Engineer: This site poses a mixed chemical problem. Exposed aromatic and aliphatic side chains sit right beside acidic and basic ones, so a binder has to cover greasy surface without leaving charges unpaired. The target is the ribosomal silencing factor RsfS from Actinomycetes, possibly just one domain of it, and the binder is a 63-residue minibinder.
Target sequence: MAVSDTVLSAVHVAAKAAADKLSEDIVAIDVSSRLPFADAFLLASADTDRQVKAVVSAVEDELREAGFSVQRREGLEAATWVAVEADGLMVHVFQPEERHYYGLERLWKDCPRIDISADIQTAPAAVTA
Starting binder: PIYKLIEKGKEIRERLSDENFQRIKRLGKEKAKEKGLSLSAFFYDVLLKYPDDPDKILEYLEQ

Modelled complex:
């Protein structure tokens, strides 16, 4: 099974936004053959509740600007794990301890990964200036 | 919350043929759109109503 071009576009938009906000360990997973309510997951880590909220806000803003509908958001109050739903994409932004505890990547280790390397490469300028 | 939805979705998937899984996916997308709900909100409601019964989920969606 493969995700639609529309969902792939949303994945790329969300991945760039997450990378621009310096989230870590950004992974995109094709879950379309495993879940009835989502086609793709995007996972990202941020160290603090403030950074999690900033990443979520950036992802939502960029998805809306690209024409996607942000339909649901959970977990923003505590900001240890926030899930954002947009048009078949679910973006999960975790603090690292929560990400390890729930281990979503292990649940989907047999699922194809979506190549987001180009999205991540456009993010940070060199820090060693 | 979201983890329970993910667990239930995975459990139901394991009990479905590939054909019936694709039918549930297609019908659920159509039904959620008709109701003005996000796909995950729609399936949260359905999985609460029919937590361990993929045949009832299909029956509900086919109405």
């Amino acid at each position: 099974m493969a995700v639609s071009d529309t969902v792939l576009s949303a994945v790329h938009v969300a991945a760039k936004a997450a990378a621009d906000k310096l989230s870590e360990d950004i992974v995109a997973i094709d879950v379309s053959s495993r879940l009835p309510f989502a086609d793709a997951f995007l996972l990202a880590s941020a160290d603090t509740d403030r950074q999690v909220k900033a990443v979520v806000s950036a992802v939502e803003d960029e998805l809306r600007e690209a024409g996607f509908s942000v339909q649901r958001r959970e977990g923003l109050e505590a900001a240890t794990w926030v899930a954002v739903e947009a048009d078949g994409l679910m973006v999960h932004v975790f603090q690292p301890e929560e990400r390890h505890y729930y281990g979503l990547e292990r649940l989907w280790k047999d699922c194809p990964r979506i190549d987001i390397s180009a999205d991540i490469q456009t993010a940070p300028a060199a820090v060693t200036a | 919350p979201i983890y329970k939805l993910i667990e239930k979705g995975k459990e139901i998937r394991e009990r479905l043929s590939d054909e019936n899984f694709q039918r549930i996916k297609r019908l659920g997308k159509e039904k959620a759109k008709e109701k003005g709900l996000s796909l995950s909100a729609f399936f949260y409601d359905v999985l609460l109503k029919y937590p361990d019964d993929p045949d009832k989920i299909l029956e509900y969606l086919e109405q």
How does the starting design sit on the target, and where do the outcomes come from?

Analyst: Structures and binding changes alike come from a structure prediction model, not from the lab. In the modelled start, the binder's helix 1 lies along the target's Trp81, Leu107 and Trp108. Helix 2 brings Phe21 and Lys25 to the loop from Ser32 to Asp39, and helix 3 sets Leu39 and Phe43 on the target's Phe37.

Engineer: The first trial makes two edits, lysine 10 to glutamate and phenylalanine 43 to lysine. What happens?

Analyst: The pair is less likely to bind, by the model, so the start remains the best design so far. Lys10, on helix 1, packs on the target's Leu107 and Trp108; Glu10 rests on Leu35 instead and hydrogen-bonds to Trp108. Phe43, on helix 3, covers Pro36 and Phe37, while Lys43 keeps Phe37, reaches Met90 and forms a salt bridge with Glu85. Perhaps the lost aromatic surface costs more than the new charge pair returns, but the edits are not separated.

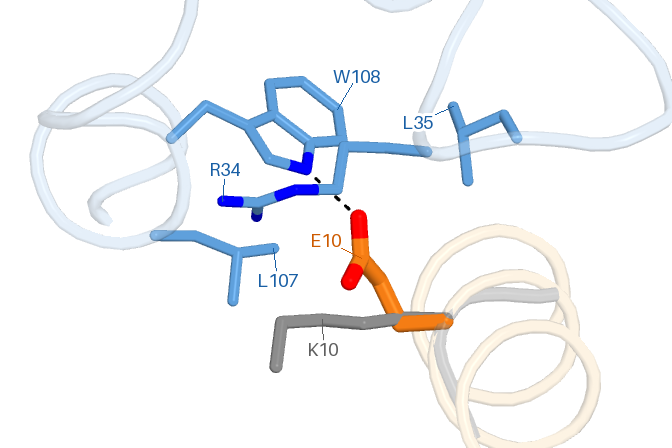
Lysine 10 to glutamate, with the old side chain gray, the new one orange and the target's Arg34, Leu35, Leu107 and Trp108 blue. Here and below, any dashes link polar atoms that lie close in one sampled model; the text goes by what most predictions agree on, which may be fewer bonds.

Engineer: Next, isoleucine 2 to arginine comes with leucine 39 to glutamate.

Analyst: The modelled interface improves, and both edits carry forward. At the start of helix 1, Ile2 packs on the target's Trp81, Ala83 and Met90, and its backbone hydrogen-bonds to Glu74. Arg2 stays on Trp81, adds a salt bridge with Glu74, and its side chain hydrogen-bonds to the backbone of Trp81. Glu39 keeps what Leu39 had, contact with Phe37 and a backbone hydrogen bond to Glu85. A positive charge facing Glu74 plausibly helps, though Glu39's share is unknown.

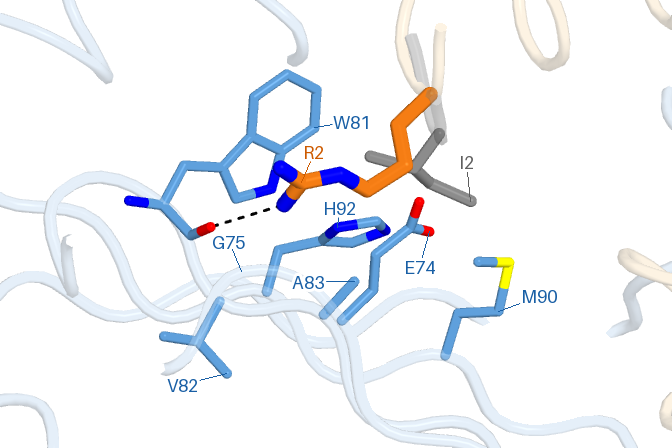
Isoleucine 2 to arginine, near the target's Glu74, Trp81, Ala83 and Met90.

Engineer: On that new best, a trial combines lysine 25 to asparagine, serine 40 to asparagine and alanine 41 to leucine. How does it fare?

Analyst: A large predicted loss; none of the three is kept. The model finds no placement it trusts, so the new contacts can't be read. In the best design so far, Lys25 on helix 2 forms a salt bridge with the target's Asp39 and hydrogen-bonds to the backbone of Leu35 and Ala38. On helix 3, Ser40 hydrogen-bonds to Glu85 and Ala41 lies against Arg72. Asparagine has no charge to offer Asp39, which may be part of the trouble.

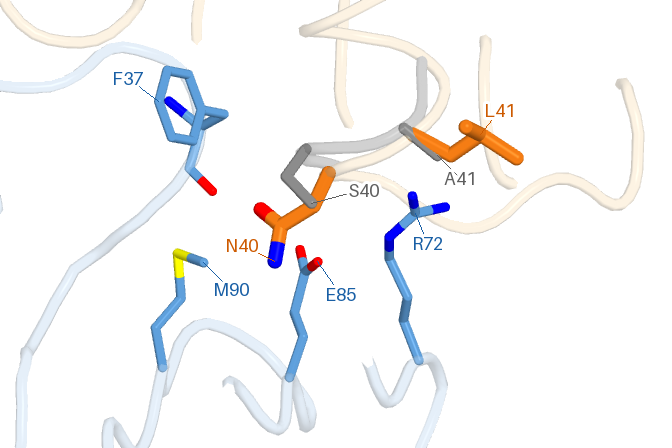
Serine 40 to asparagine and alanine 41 to leucine, laid onto the earlier design's pose, near the target's Phe37, Arg72, Glu85 and Met90.

Engineer: And isoleucine 6 to lysine with serine 38 to proline?

Analyst: Together they are predicted to be severely damaging, and again no reliable pose emerges. Ile6, on helix 1, packs on the target's Phe41 and Trp108. Ser38, in the loop before helix 3, touches Arg72 and Glu85 and hydrogen-bonds to Glu85. A charged lysine probably suits that aromatic surface poorly, but proline 38 could be equally to blame. The best design so far stands.

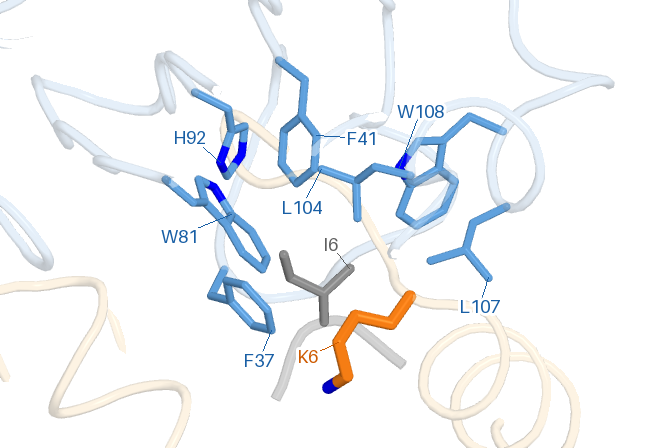
Isoleucine 6 to lysine, laid onto the earlier design's pose, near the target's Phe41, Leu104, Leu107 and Trp108.

Engineer: What do leucine 5 to tryptophan and phenylalanine 21 to leucine do?

Analyst: By the model, this version is much less likely to bind, and it is dropped. On helix 1, Leu5 packs on the target's Phe37, whereas Trp5 only grazes it. On helix 2, Phe21 spreads across Ser32, Ser33, Arg34, Leu35 and Pro36; Leu21 holds on to Ser33 and Pro36 alone. Leucine's smaller, ringless side chain likely covers too little of this loop, though Trp5 may contribute to the loss.

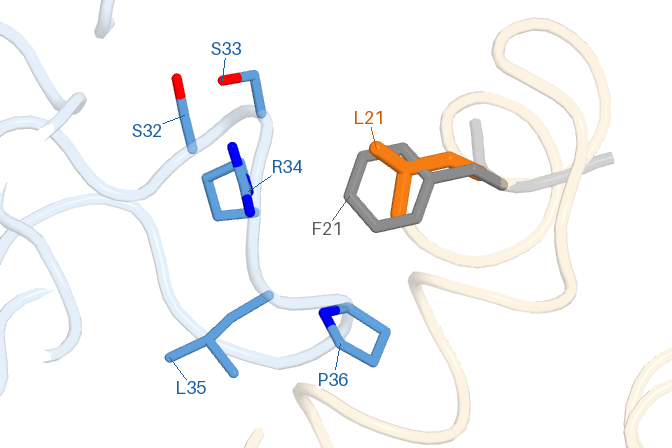
Phenylalanine 21 to leucine, near the target's Ser32, Ser33, Arg34, Leu35 and Pro36.

Engineer: The next trial changes arginine 2 to alanine and lysine 10 to arginine.

Analyst: The modelled interface deteriorates, so Arg2 and Lys10 stay. Ala2 loses the salt bridge with the target's Glu74 and the hydrogen bond to Trp81's backbone, leaving only glancing contact. Arg10 packs on Leu107 and Trp108 just as Lys10 does. That points towards the missing charge at position 2, without proving it.

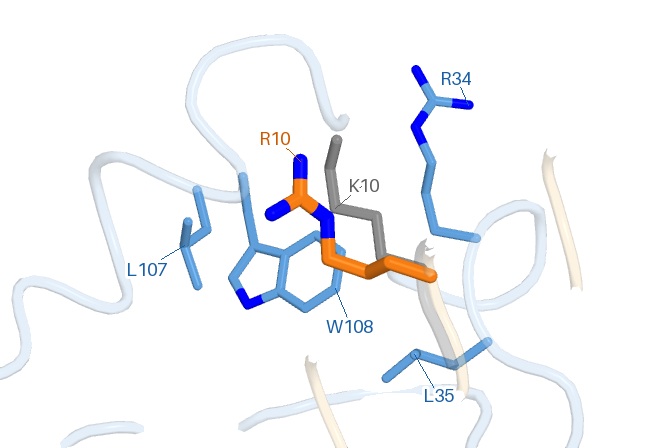
Lysine 10 to arginine, near the target's Arg34, Leu35, Leu107 and Trp108.

Engineer: Then lysine 25 to tyrosine, together with serine 40 to alanine?

Analyst: A large loss is predicted, and the best design so far is unchanged. Tyr25 still packs on the target's Ser32 and Pro36 and hydrogen-bonds to Asp39, but the salt bridge is gone, as are the hydrogen bonds to the loop's backbone. Ala40 keeps the backbone hydrogen bond to Glu85 and loses the side chain's own. Neutral tyrosine can't replace lysine's charge beside Asp39, a likely but not isolated cause.

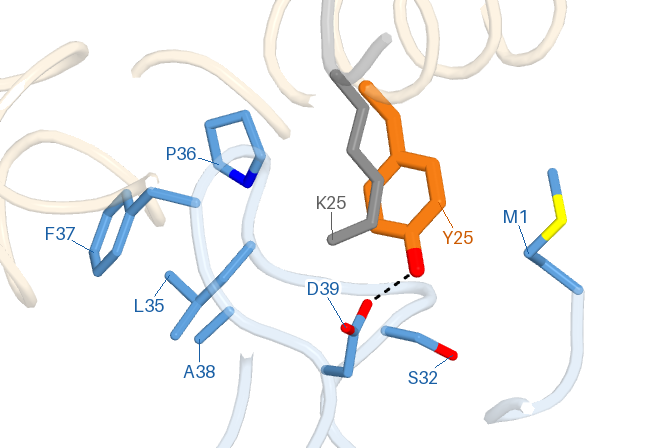
Lysine 25 to tyrosine, near the target's Ser32, Leu35, Pro36, Ala38 and Asp39.

Engineer: How about lysine 10 to methionine with arginine 13 to aspartate?

Analyst: This pair is predicted to be strongly damaging, and neither edit is kept. Met10 packs on the target's Leu107 and Trp108 as Lys10 does. Farther along helix 1, Arg13 packs on Arg34 and hydrogen-bonds to Ser33's backbone; Asp13 trades that hydrogen bond for a salt bridge with Arg34. These contacts don't account for so large a drop.

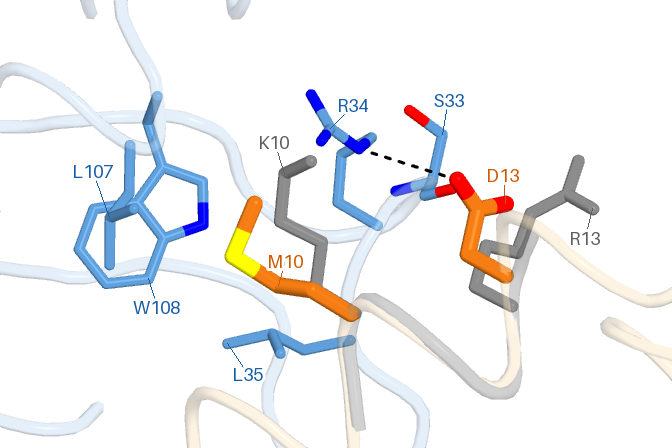
Lysine 10 to methionine and arginine 13 to aspartate, near the target's Ser33, Arg34, Leu107 and Trp108.

Engineer: Three edits now: phenylalanine 21 to tyrosine, glutamate 39 to glycine and phenylalanine 43 to methionine.

Analyst: Binding becomes far less likely, by the model, and all three are set aside. Tyr21 gains hydrogen bonds to the backbone of the target's Ser32, Arg34 and Leu35 while still packing on the loop. Gly39 keeps its backbone hydrogen bond to Glu85 but leaves Phe37, and Met43 holds Phe37 but not Pro36. Thinner cover over this greasy patch may explain the loss, with no single edit identified.

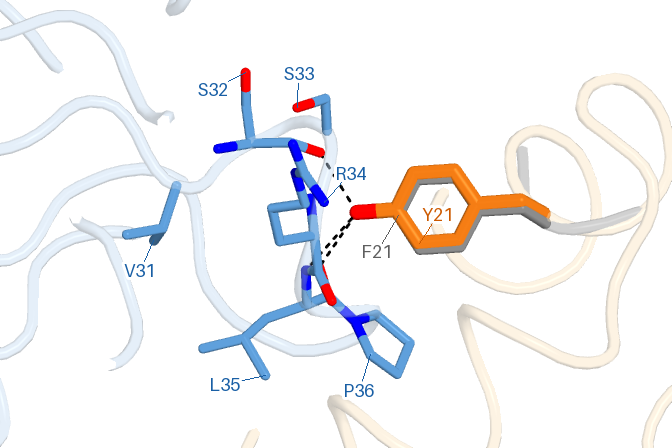
Phenylalanine 21 to tyrosine, near the target's Ser32, Ser33, Arg34, Leu35 and Pro36.

Engineer: What of leucine 5 to isoleucine, lysine 10 to glutamate and phenylalanine 43 to tyrosine?

Analyst: The prediction is a large loss, leaving the best design so far in place. Ile5 still packs on the target's Phe37, and Tyr43 still covers Pro36 and Phe37. Glu10 forms a salt bridge with Arg34 and stays by Trp108, but gives up Leu107. That one lost contact hardly explains the size of the fall.

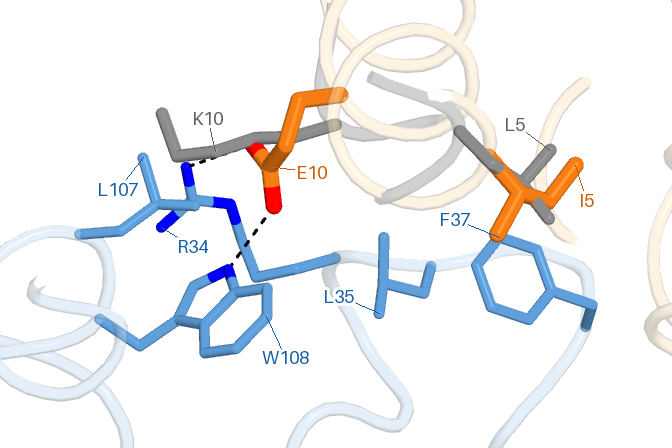
Lysine 10 to glutamate and leucine 5 to isoleucine, near the target's Arg34, Leu35, Phe37, Leu107 and Trp108.

Engineer: The next set is leucine 5 to arginine, glycine 9 to alanine and glutamate 39 to proline.

Analyst: This set brings a predicted gain, and all three edits join Arg2 in the new best. Arg5 leaves the target's Phe37 for a salt bridge with Glu74, despite sitting near the like-charged Arg72. Ala9 packs on Phe37, which Gly9 only brushed. Pro39 also stays on Phe37 but gives up the backbone hydrogen bond to Glu85. Nearby, Tyr44 now packs on Phe37 and Arg72. The added charge pair with Glu74 may help, but the three contributions can't be split.

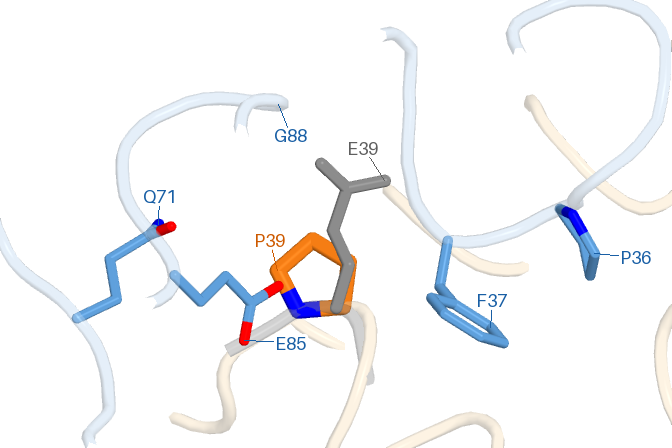
Glutamate 39 to proline, near the target's Pro36, Phe37, Gln71 and Glu85.

Engineer: Against that design, arginine 2 goes to isoleucine and phenylalanine 21 to tyrosine. The result?

Analyst: Much less likely to bind, by the model; Arg2 and Phe21 remain. Ile2 recovers contact with the target's Met90 and a backbone hydrogen bond to Glu74, but loses arginine's salt bridge there. Tyr21 keeps the loop packing and adds hydrogen bonds to its backbone. The lost charge pair is the clearest deficit, though the tyrosine may also carry a cost that the contacts don't show.

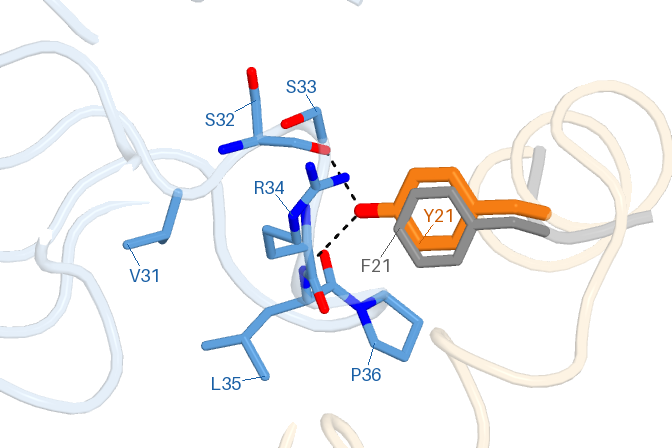
Phenylalanine 21 to tyrosine, near the target's Ser32, Ser33, Arg34, Leu35 and Pro36.

Engineer: Lysine 4 to isoleucine, glutamine 22 to glutamate and tyrosine 44 to glutamate come next.

Analyst: The model expects a plain loss, so none is adopted. Position 4 has no steady contact before or after, and position 22 merely skims the target's Met1 either way. Tyr44, on helix 3, packs on Phe37 and Arg72; Glu44 forms a salt bridge with Arg72 but sits near Glu74, and Arg2 loses its own salt bridge with Glu74. Like charges at Glu74 are a plausible cause.

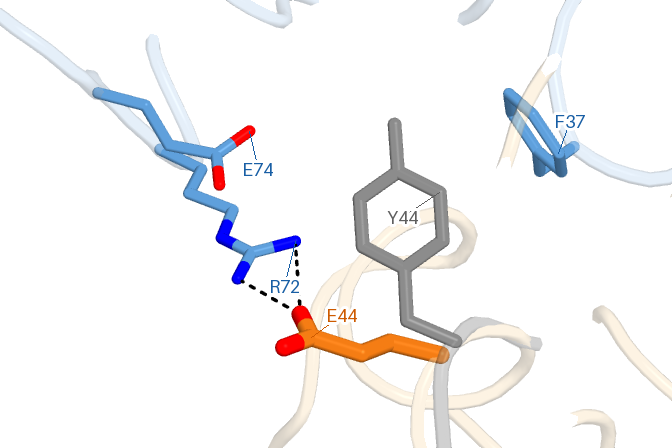
Tyrosine 44 to glutamate, near the target's Phe37, Arg72 and Glu74.

Engineer: And glutamate 7 to lysine, arginine 15 to methionine and glutamine 22 to glutamate?

Analyst: These are predicted to be tolerated, with binding about the same, so the best design so far is kept. Positions 7 and 15 on helix 1 have no steady contact with the target before or after, and Glu22 loses only a faint touch on Met1. Edits this far from the interface would be expected to matter little.

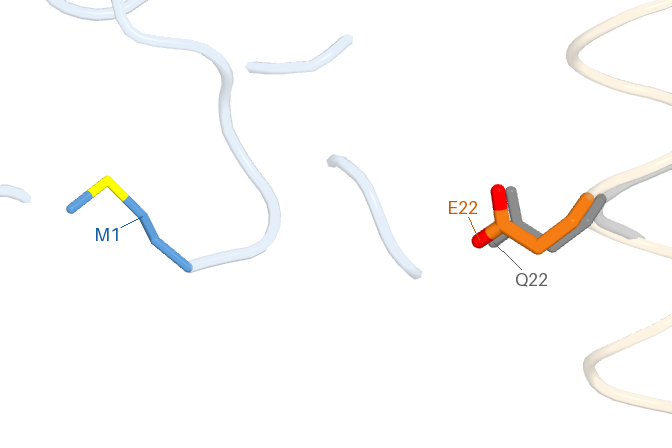
Glutamine 22 to glutamate, near the target's Met1.

Engineer: Does proline 1 to asparagine, with glutamine 22 to glutamate, change anything?

Analyst: Hardly: the modelled interface is about as good as before, and the edits are not carried forward. Position 1 has no steady target contact in either version, and Glu22 again slips away from the target's Met1. There is little here for either edit to disturb.

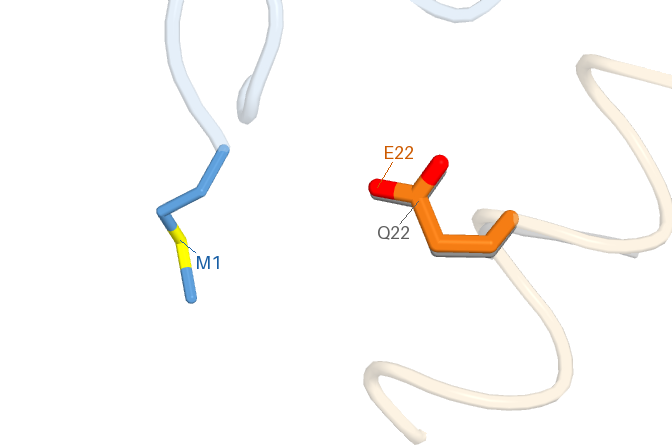
Glutamine 22 to glutamate, near the target's Met1.

Engineer: Lysine 4 to isoleucine and glutamate 7 to lysine?

Analyst: No real change is predicted, and the best design so far stays as it is. Neither position holds a steady contact with the target before or after, which fits the flat result even though both edits alter charge.

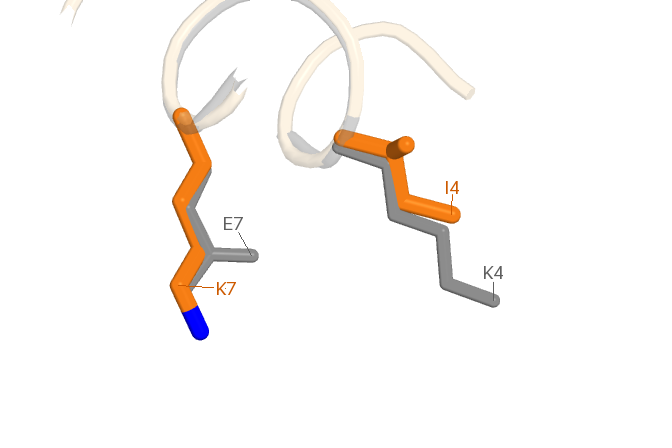
Lysine 4 to isoleucine and glutamate 7 to lysine, with no target residue close enough to be drawn.

Engineer: What about glutamate 7 to lysine, glutamine 22 to glutamate and tyrosine 44 to glutamate?

Analyst: A predicted loss, so Tyr44 stays. Lys7 barely reaches the target's Leu107, and Glu22 still skims Met1. Glu44 again exchanges packing on Phe37 for a salt bridge with Arg72, close to the like-charged Glu74. Since the edits at 7 and 22 are tolerated together in an earlier trial, suspicion falls on Glu44.

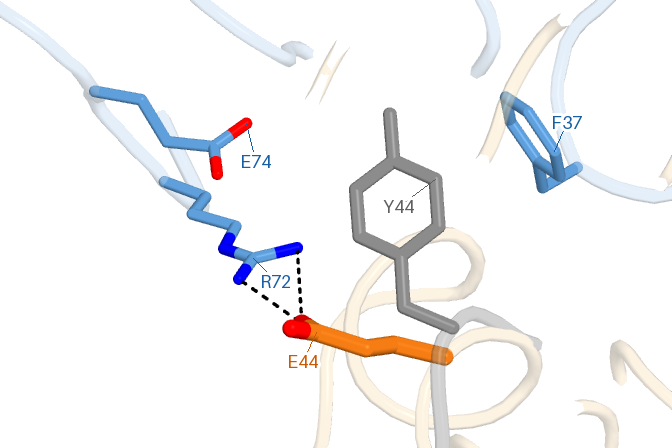
Tyrosine 44 to glutamate, near the target's Phe37, Arg72 and Glu74.

Engineer: Now proline 39 to leucine and phenylalanine 43 to histidine.

Analyst: The pair is predicted to be badly damaging, and Pro39 and Phe43 are retained. Leu39 stays on the target's Phe37 and even regains the backbone hydrogen bond to Glu85. His43 still packs on Pro36 and Phe37, while Tyr44 loses Arg72. Histidine is more polar than phenylalanine, which may suit this patch less, but the contacts don't explain so large a loss.

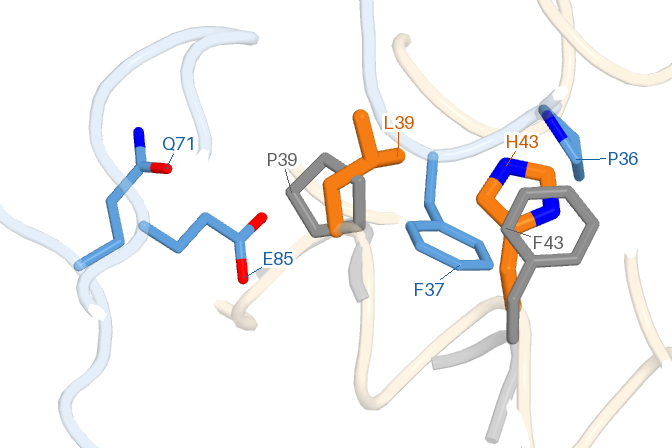
Proline 39 to leucine and phenylalanine 43 to histidine, near the target's Pro36, Phe37, Gln71 and Glu85.

Engineer: Which design ends up best overall?

Analyst: The one carrying arginine 2, arginine 5, alanine 9 and proline 39, which is predicted to be far more likely to bind than the start, with a confidently modelled interface.
Final binder: PRYKRIEKAKEIRERLSDENFQRIKRLGKEKAKEKGLSPSAFFYDVLLKYPDDPDKILEYLEQ

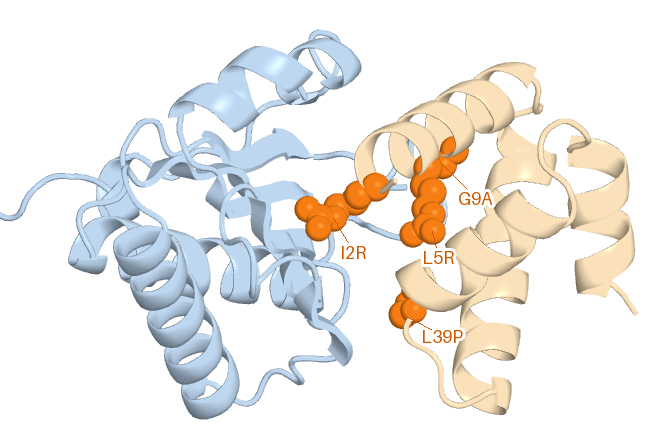
The whole final complex, target pale blue and binder pale orange, with the side chains that differ from the start as orange spheres.

Engineer: So what does this target want from a binder?

Analyst: The predictions favor positive charge near the target's Glu74. Arg2 appears in a gain, and both replacements, alanine and isoleucine, come with losses. Arg5 also arrives with a gain, while tryptophan and isoleucine there do not.

Around Phe37 and the loop before it, they favor aromatic side chains at 21 and 43; every substitute tried there sits in a losing trial, always with other edits. Tyr44 belongs with them, and glutamate there is best avoided. Ala9 and Pro39 fit the same patch, though their separate value is untested.

Lysine looks best kept at 25, facing Asp39, and at 10, beside Leu107 and Trp108, although the contacts don't fully explain position 10. Ile6 suits the aromatic surface, and Ser38 and Ser40 serve Glu85 with small hydrogen-bonding side chains; the evidence for all three comes from combined edits. Positions 1, 4, 7, 15 and 22 make little or no contact and appear free to vary. The broad caution is that a new salt bridge or hydrogen bond doesn't reliably repay lost packing or a lost charge pair.